# Tuning a minibinder against an AsnC family regulator

The target is an AsnC family transcriptional regulator from Caulobacteraceae, possibly a single domain of it: MTTLTRKEHQLLDLLRQNARRTVSDLARDLNVSRPTLQNMLRKLEEVAIERYTVELKPSFSRTAIRAYVLLNRNPQKATEILEVIRRFPQVRYVCTVTGEFDVLVELQTDRYEDLEGILHGIEMLDGVERTQTYMVLGDRLMAEPAPREPA

The starting design is a 93-residue minibinder: GFEIRKLSDNEYLVRSKDGKMEIEVRKLPDGRFEVIVRYEGREYRLEIIQPMKGPGSVIWLLRVDSEEKIPSSLLFQIWPALREFLREAGYLR

Here is the predicted structure of the unmutated complex.
């Protein structure tokens, strides 16, 4: 099991806030040399960072459709099902859960057609049984000015 | 478009302007809404739920069970209509 130092955890926190900061700025904030910071980045990219990505502004994607899918599946097919689900670009998160259902999937898309294809694709996977879909109708914190006046 | 009509303190009717889709929304004592969609001679049962209650954040969800076999094309019509219902009834801003 790879263990990170305190400064390596601090570097992760800084990158989570803004991954576009320069090596020079990061090194200064952590009180390390540039070569040391480069070595820290290399280690993190090897053992901790899966990928770099972007988060869009709410104003750009305020008509986004958000949904959660809970599903049951055959345990013998669990890994295969998760791998297929993760390949949909609109899947933001997928994990195994306990309780009545086995898997939780978080979806976000700008297009209803995408959601239809994903829901159908999940339901037709070999080993997927029952699903429940929870489509977000609104969030009081998100709804105040933008979503109700798109036209 | 949609026409929204309040039938009682706990009951609303949402109808598409072409008359092909009718949605009955009834508030239940536990705070959920029962949603009955009538379309092309078929009836589908859905729910609107609020999974977390408390100060600051209120989220409304449309729950759809695959056993209802509701067509996904119909869901795309229902979803915006129910958002508008929640707004007009004062549950969304």

The site combines a target strand, running from Thr131 through Arg140, with a helix bearing Tyr112, Leu115 and Glu116. The binder pairs one of its own strands with the target strand through backbone hydrogen bonds and lays its helix against both elements.

All structures and binding effects described here are computed, and none has been measured. Each candidate edits the current lead, initially the starting design, and is compared with it. Edits are carried forward only when a candidate becomes the lead.

## The paired strand and its surroundings

The first candidate combines L61K and R93K, and predicted affinity is far lower. In the lead, binder Leu61 packs against target Tyr134 and Val136, while the terminal Arg93 forms a salt bridge with target Glu144. The candidate yields no reliable binding geometry. Placing a charge on that hydrophobic patch is a plausible cause, although the edits are not separated.

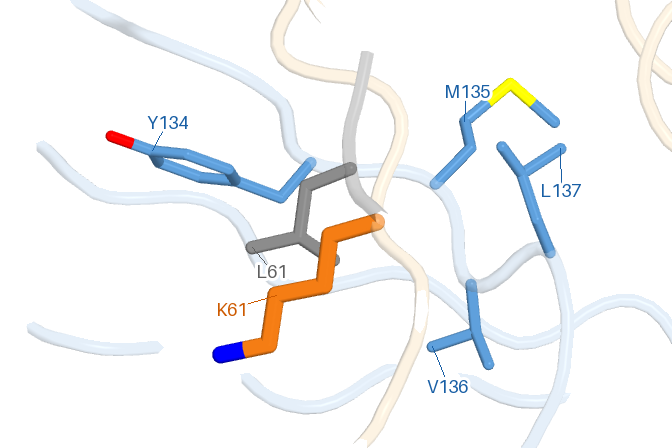
L61K beside target Tyr134 and Val136, with the old side chain gray, the new one orange and target residues blue. Each close-up shows one of several predicted models, with close polar atoms joined by dashes; only those that persist from model to model count as bonds in the text.

With L61F and L62I, both in the binder's pairing strand, predicted affinity is about the same. Phe61 keeps the contacts of leucine and adds target Tyr68. Ile62 retains its backbone bond to target Met135 and its contact with Leu137, but stops packing on Met135. These hydrophobic replacements appear tolerated together.

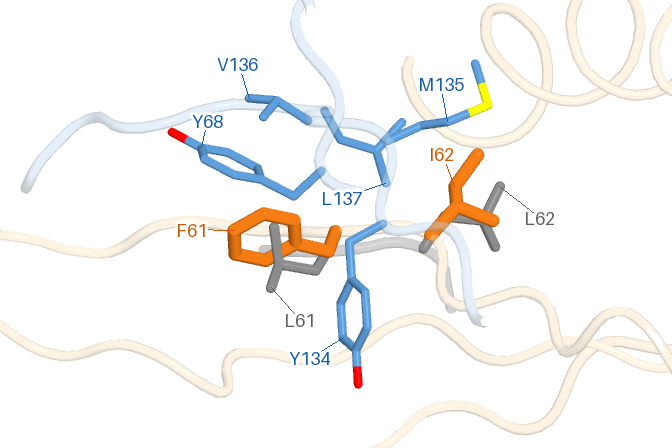
L61F and L62I with target Tyr68, Tyr134, Met135, Val136 and Leu137.

The edits D65N, L75N, R83Q and R93Q lower predicted affinity. The binder's strand loses the salt bridge from Asp65 to target Arg130, and its terminus loses the one to Glu144. In the binder helix, polar Asn75 meets target Tyr112 where leucine covered Met135, while Gln83 preserves arginine's contacts with Leu137. The whole pose shifts, making blame hard to assign.

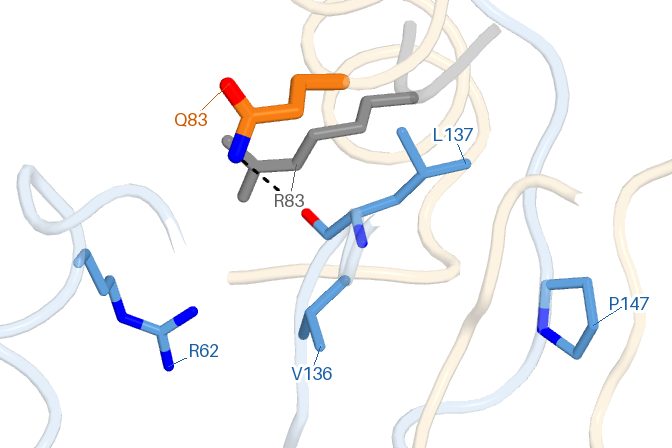
R83Q near target Val136 and Leu137.

Predicted affinity also falls with D65M, S66D, S72K and F76Y. Binder Met65 only grazes target Gln132, and loop residue Asp66 gives up serine's hydrogen bonds to Thr131. On the binder helix, Lys72 gains a salt bridge to target Glu123, but Tyr76 keeps only Tyr112, losing Leu115 and Glu116. The losses apparently outweigh the new charge pair.

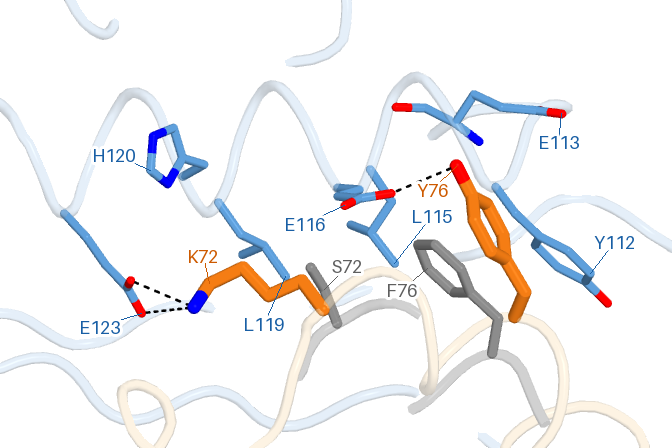
F76Y and S72K facing target Tyr112, Leu115, Glu116, Leu119 and Glu123.

Pairing I48K with R93G gives lower predicted affinity. Binder Ile48, on a neighboring strand, packs on target Leu137, whereas lysine finds no stable partner. Gly93 trades the Glu144 salt bridge for a backbone bond to target Asp139, and other contacts rearrange. Losing hydrophobic cover over Leu137 may contribute.

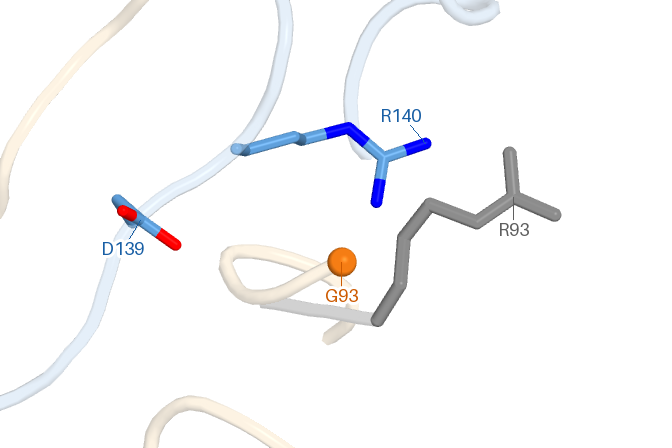
R93G near target Asp139 and Arg140, with the old binder laid onto the new pose.

D65N alone leaves predicted affinity essentially unchanged. The neutral amide loses aspartate's salt bridge to target Arg130 and hydrogen bond to Gln132, while binder Arg63 picks up a bond to Gln132. The salt bridge thus seems dispensable, and D65N by itself does not account for the earlier four-edit decline.

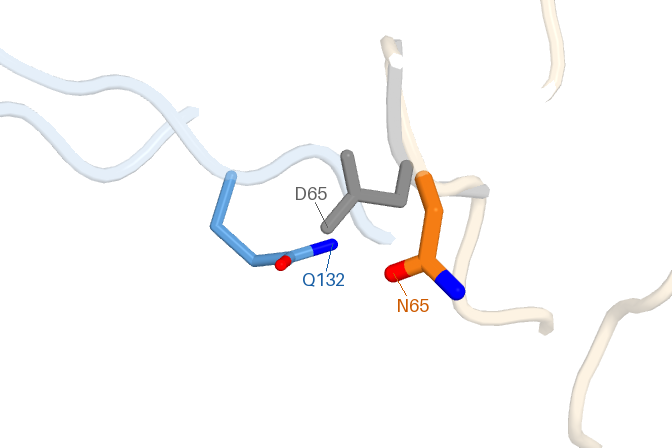
D65N beside target Gln132, with the old binder laid onto the new pose.

For E67Q, predicted affinity again holds steady. Binder Glu67 rests against target Arg130 from a loop, and glutamine makes only glancing contact. Neither that packing nor the negative charge appears to contribute much.

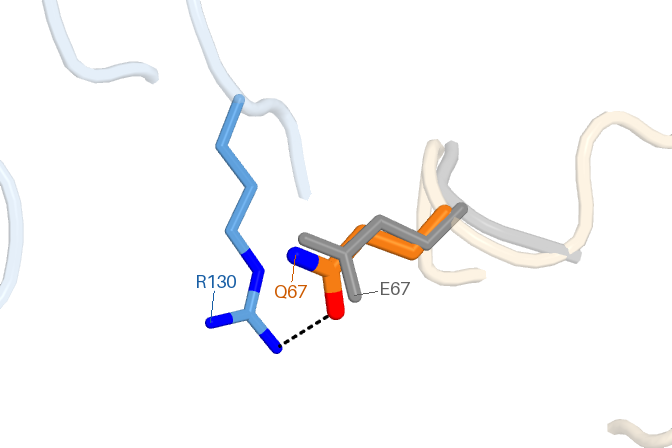
E67Q next to target Arg130.

V58I together with R83K makes no appreciable difference to predicted affinity. In the binder strand, Ile58 still packs on target Arg140 and reaches Ala143, but lacks valine's backbone bond to Arg140. In the helix, Lys83 packs on target Leu137 without arginine's hydrogen bond to its backbone. Retained packing may be enough here.

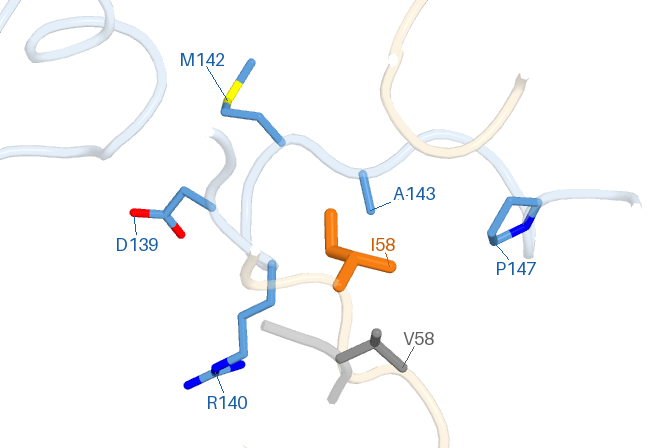
V58I with target Arg140, Met142 and Ala143.

## The helix and the flanking loops

S72Y raises predicted affinity. Ser72, on the binder helix, contacts only target Glu116. Tyrosine keeps that contact, extends to Leu119 and hydrogen bonds to Glu123. Its ring and hydroxyl seem well matched to a surface that mixes hydrophobic and acidic groups, even though binder Leu62 and Leu82 lose some packing. This candidate becomes the current lead.

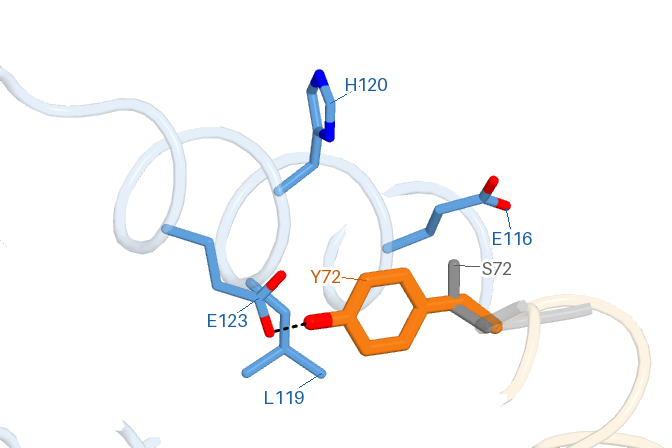
S72Y against target Glu116, Leu119, His120 and Glu123.

Adding G56D and V58K leaves predicted affinity about level. Binder loop position 56 only brushes the target as either glycine or aspartate. Lys58, like isoleucine before it, packs on target Arg140 without the backbone bond. The new charges form no salt bridges with the target, which may explain their small net effect.

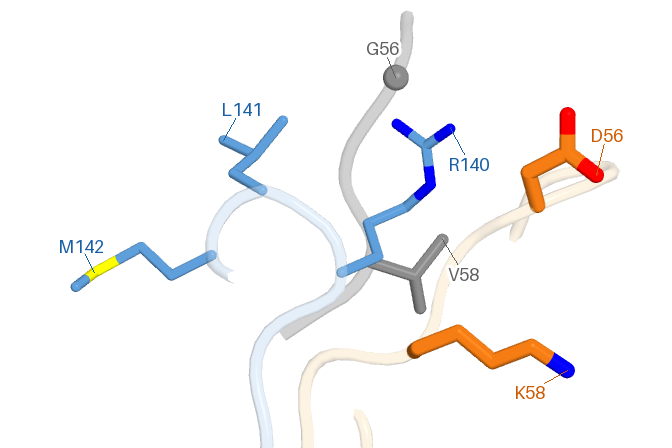
G56D and V58K near target Arg140, Leu141 and Met142.

With I48S and R93L, predicted affinity drops sharply. Small, polar Ser48 loses isoleucine's contact with target Leu137, and binder Ile49 moves from Tyr134 to Leu137. Binder Arg93 already makes little contact in this lead, and leucine does no more. Position 48 is therefore the likelier source, consistent with the candidate carrying I48K, though neither edit is tested alone.

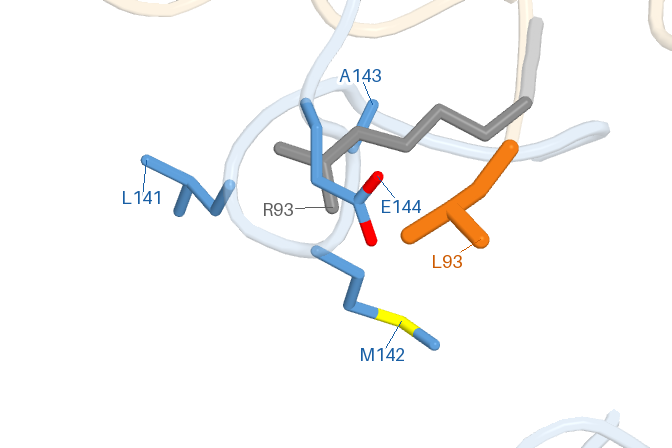
R93L near target Met142, Ala143 and Glu144.

The combination G56N, S66N, W79F and P80D has higher predicted affinity. In the binder loops, Asn56 gains a hydrogen bond with target Arg140, and Asn66 reaches Glu123 while keeping the backbone pairing with Thr131. In the helix, Phe79 retains tryptophan's packing on target Tyr112, Met135, Val136 and Leu137, but loses Ile65 and the hydrogen bond to Val136. Asp80 accepts a hydrogen bond from target Tyr112, which proline hardly contacted. No single edit can be credited, and all four enter the current lead.

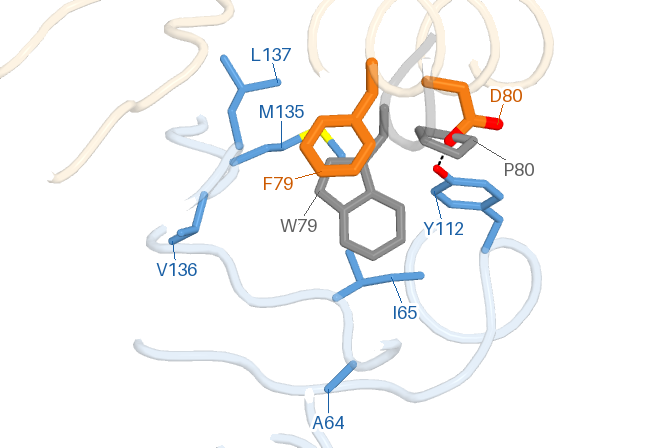
W79F and P80D with target Ile65, Tyr112, Met135, Val136 and Leu137.

## Along the strand edge

V64M with N66P lowers predicted affinity. Binder Met64 still packs on target Thr133 but trades valine's backbone pairing there for a bond to Gln132. Pro66 contacts target Gln132, abandoning Thr131 and Glu123. Proline has no backbone NH to donate, so the pair probably frays this end of the shared sheet.

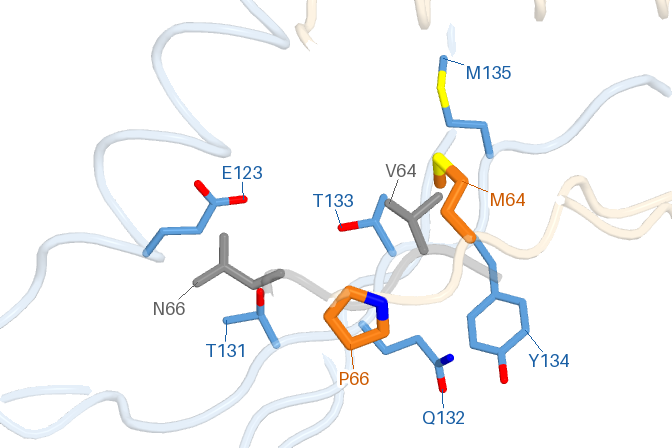
V64M and N66P alongside target Glu123, Thr131, Gln132 and Thr133.

Predicted affinity is much lower for L62A and D80F. Binder Ala62 keeps the backbone bond to target Met135 and still touches Leu137, though with far less side chain. Phe80 packs on target Tyr112 but cannot hydrogen bond to it as aspartate does. Binder Val64 and Phe79 also lose some packing. Reduced burial and the missing bond may both matter, but the contacts do not fully explain so large a drop.

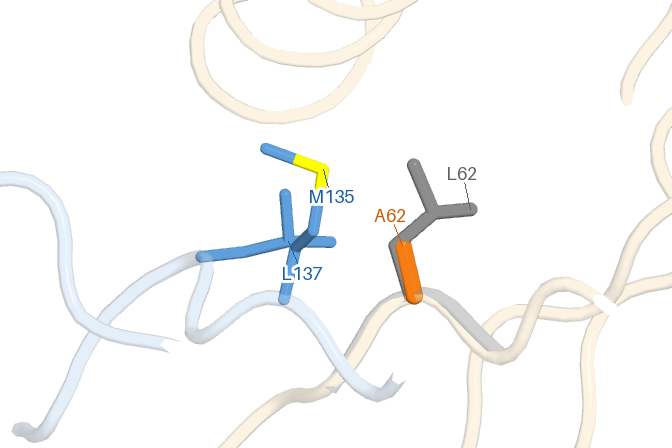
L62A beside target Met135 and Leu137.

S57Y and W60Y together bring higher predicted affinity. Binder Ser57 scarcely reaches target Arg140, whereas Tyr57 packs on Leu141. Tyr60 preserves tryptophan's backbone bonds to target Leu137 and Gly138 and its packing on Leu137. Binder Asn56 also gains backbone pairing with target Met142. The extended strand contact plausibly supplies the gain, although the edits are not isolated. Both join the current lead.

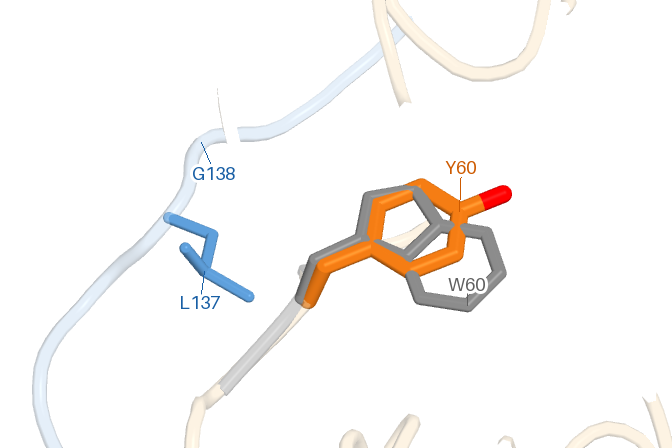
W60Y with target Leu137 and Gly138.

## The helix face and the C terminus

F76V gives lower predicted affinity. From the binder helix, Phe76 spans target Tyr112, Leu115, Glu116 and Met135, linking the target's helix and strand. Valine reaches only Tyr112. Hydrophobicity alone seems insufficient without the ring's size and shape.

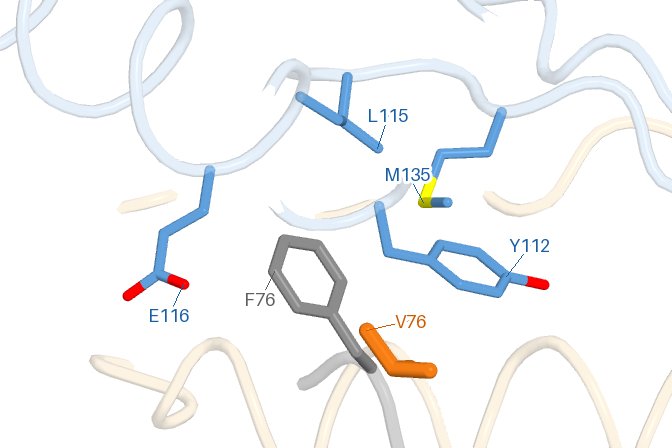
F76V facing target Tyr112, Leu115, Glu116 and Met135.

Predicted affinity is likewise lower with F76Q. Glutamine is longer than valine but polar, and it too contacts only target Tyr112. Nearby, binder Tyr72 loses its contacts with target His120, and Asp80 stops packing on Tyr112. Tyrosine at 76 showed the same narrowed contact in an earlier combination, suggesting a close fit for phenylalanine.

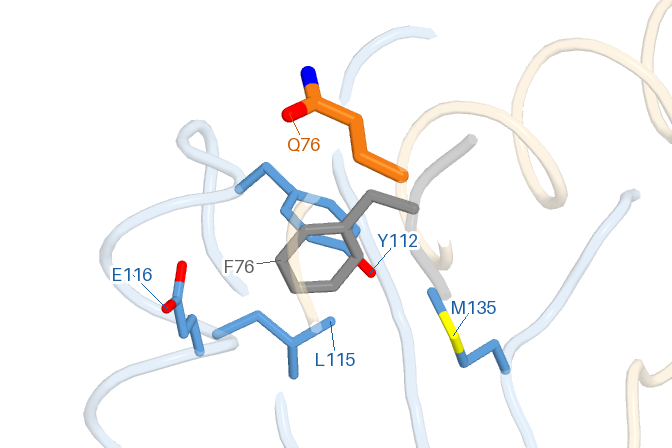
F76Q facing target Tyr112, Leu115, Glu116 and Met135.

With R93N, predicted affinity is effectively unchanged. The binder's terminal arginine skims target Arg62, and asparagine skims Arg140. Neither is firmly engaged, so this position appears to matter little in the current lead.

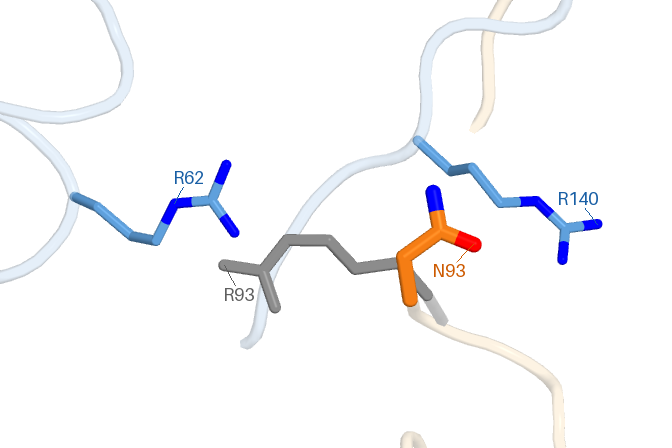
R93N near target Arg62 and Arg140.

## What the target favors

The best design overall carries G56N, S57Y, W60Y, S66N, S72Y, W79F and P80D. Its modelled interface is confident, and its predicted affinity is far higher than that of the starting design.

Its sequence is: GFEIRKLSDNEYLVRSKDGKMEIEVRKLPDGRFEVIVRYEGREYRLEIIQPMKGPNYVIYLLRVDNEEKIPYSLLFQIFDALREFLREAGYLR

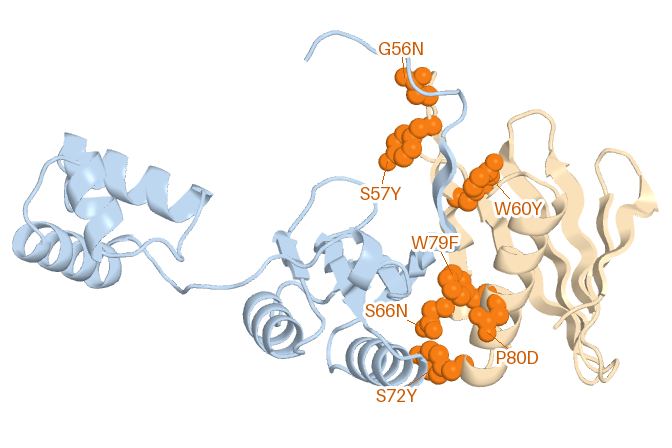
The final complex, with the target pale blue, the binder pale orange and side chains that differ from the start as orange spheres.

The predictions favor a binder strand that pairs with the target from Thr131 to Met142, through the backbones of binder positions 56, 58, 60, 62, 64 and 66. They favor substantial hydrophobic side chains at binder 48, 61 and 62, covering target Tyr134, Val136 and Leu137. Tyrosines at binder 57 and 60 fit against target Leu141 and Leu137, with their support coming from a joint edit.

On the binder helix, the clearest preferences come from single edits: tyrosine at 72, reaching target Leu119 and Glu123, and phenylalanine at 76, bridging Tyr112, Leu115 and Met135. An aromatic ring at binder 79 and a hydrogen bond acceptor at 80 appear to complete the contact around target Tyr112. Binder positions 58, 65, 67, 83 and 93 tolerate at least some change.

The predictions argue against smaller or polar replacements for binder Phe76. Less directly, since these edits come in combinations, they disfavor charged or small side chains at the strands' hydrophobic positions, a polar residue at 75, and proline at 66, where the backbone pairs with the target.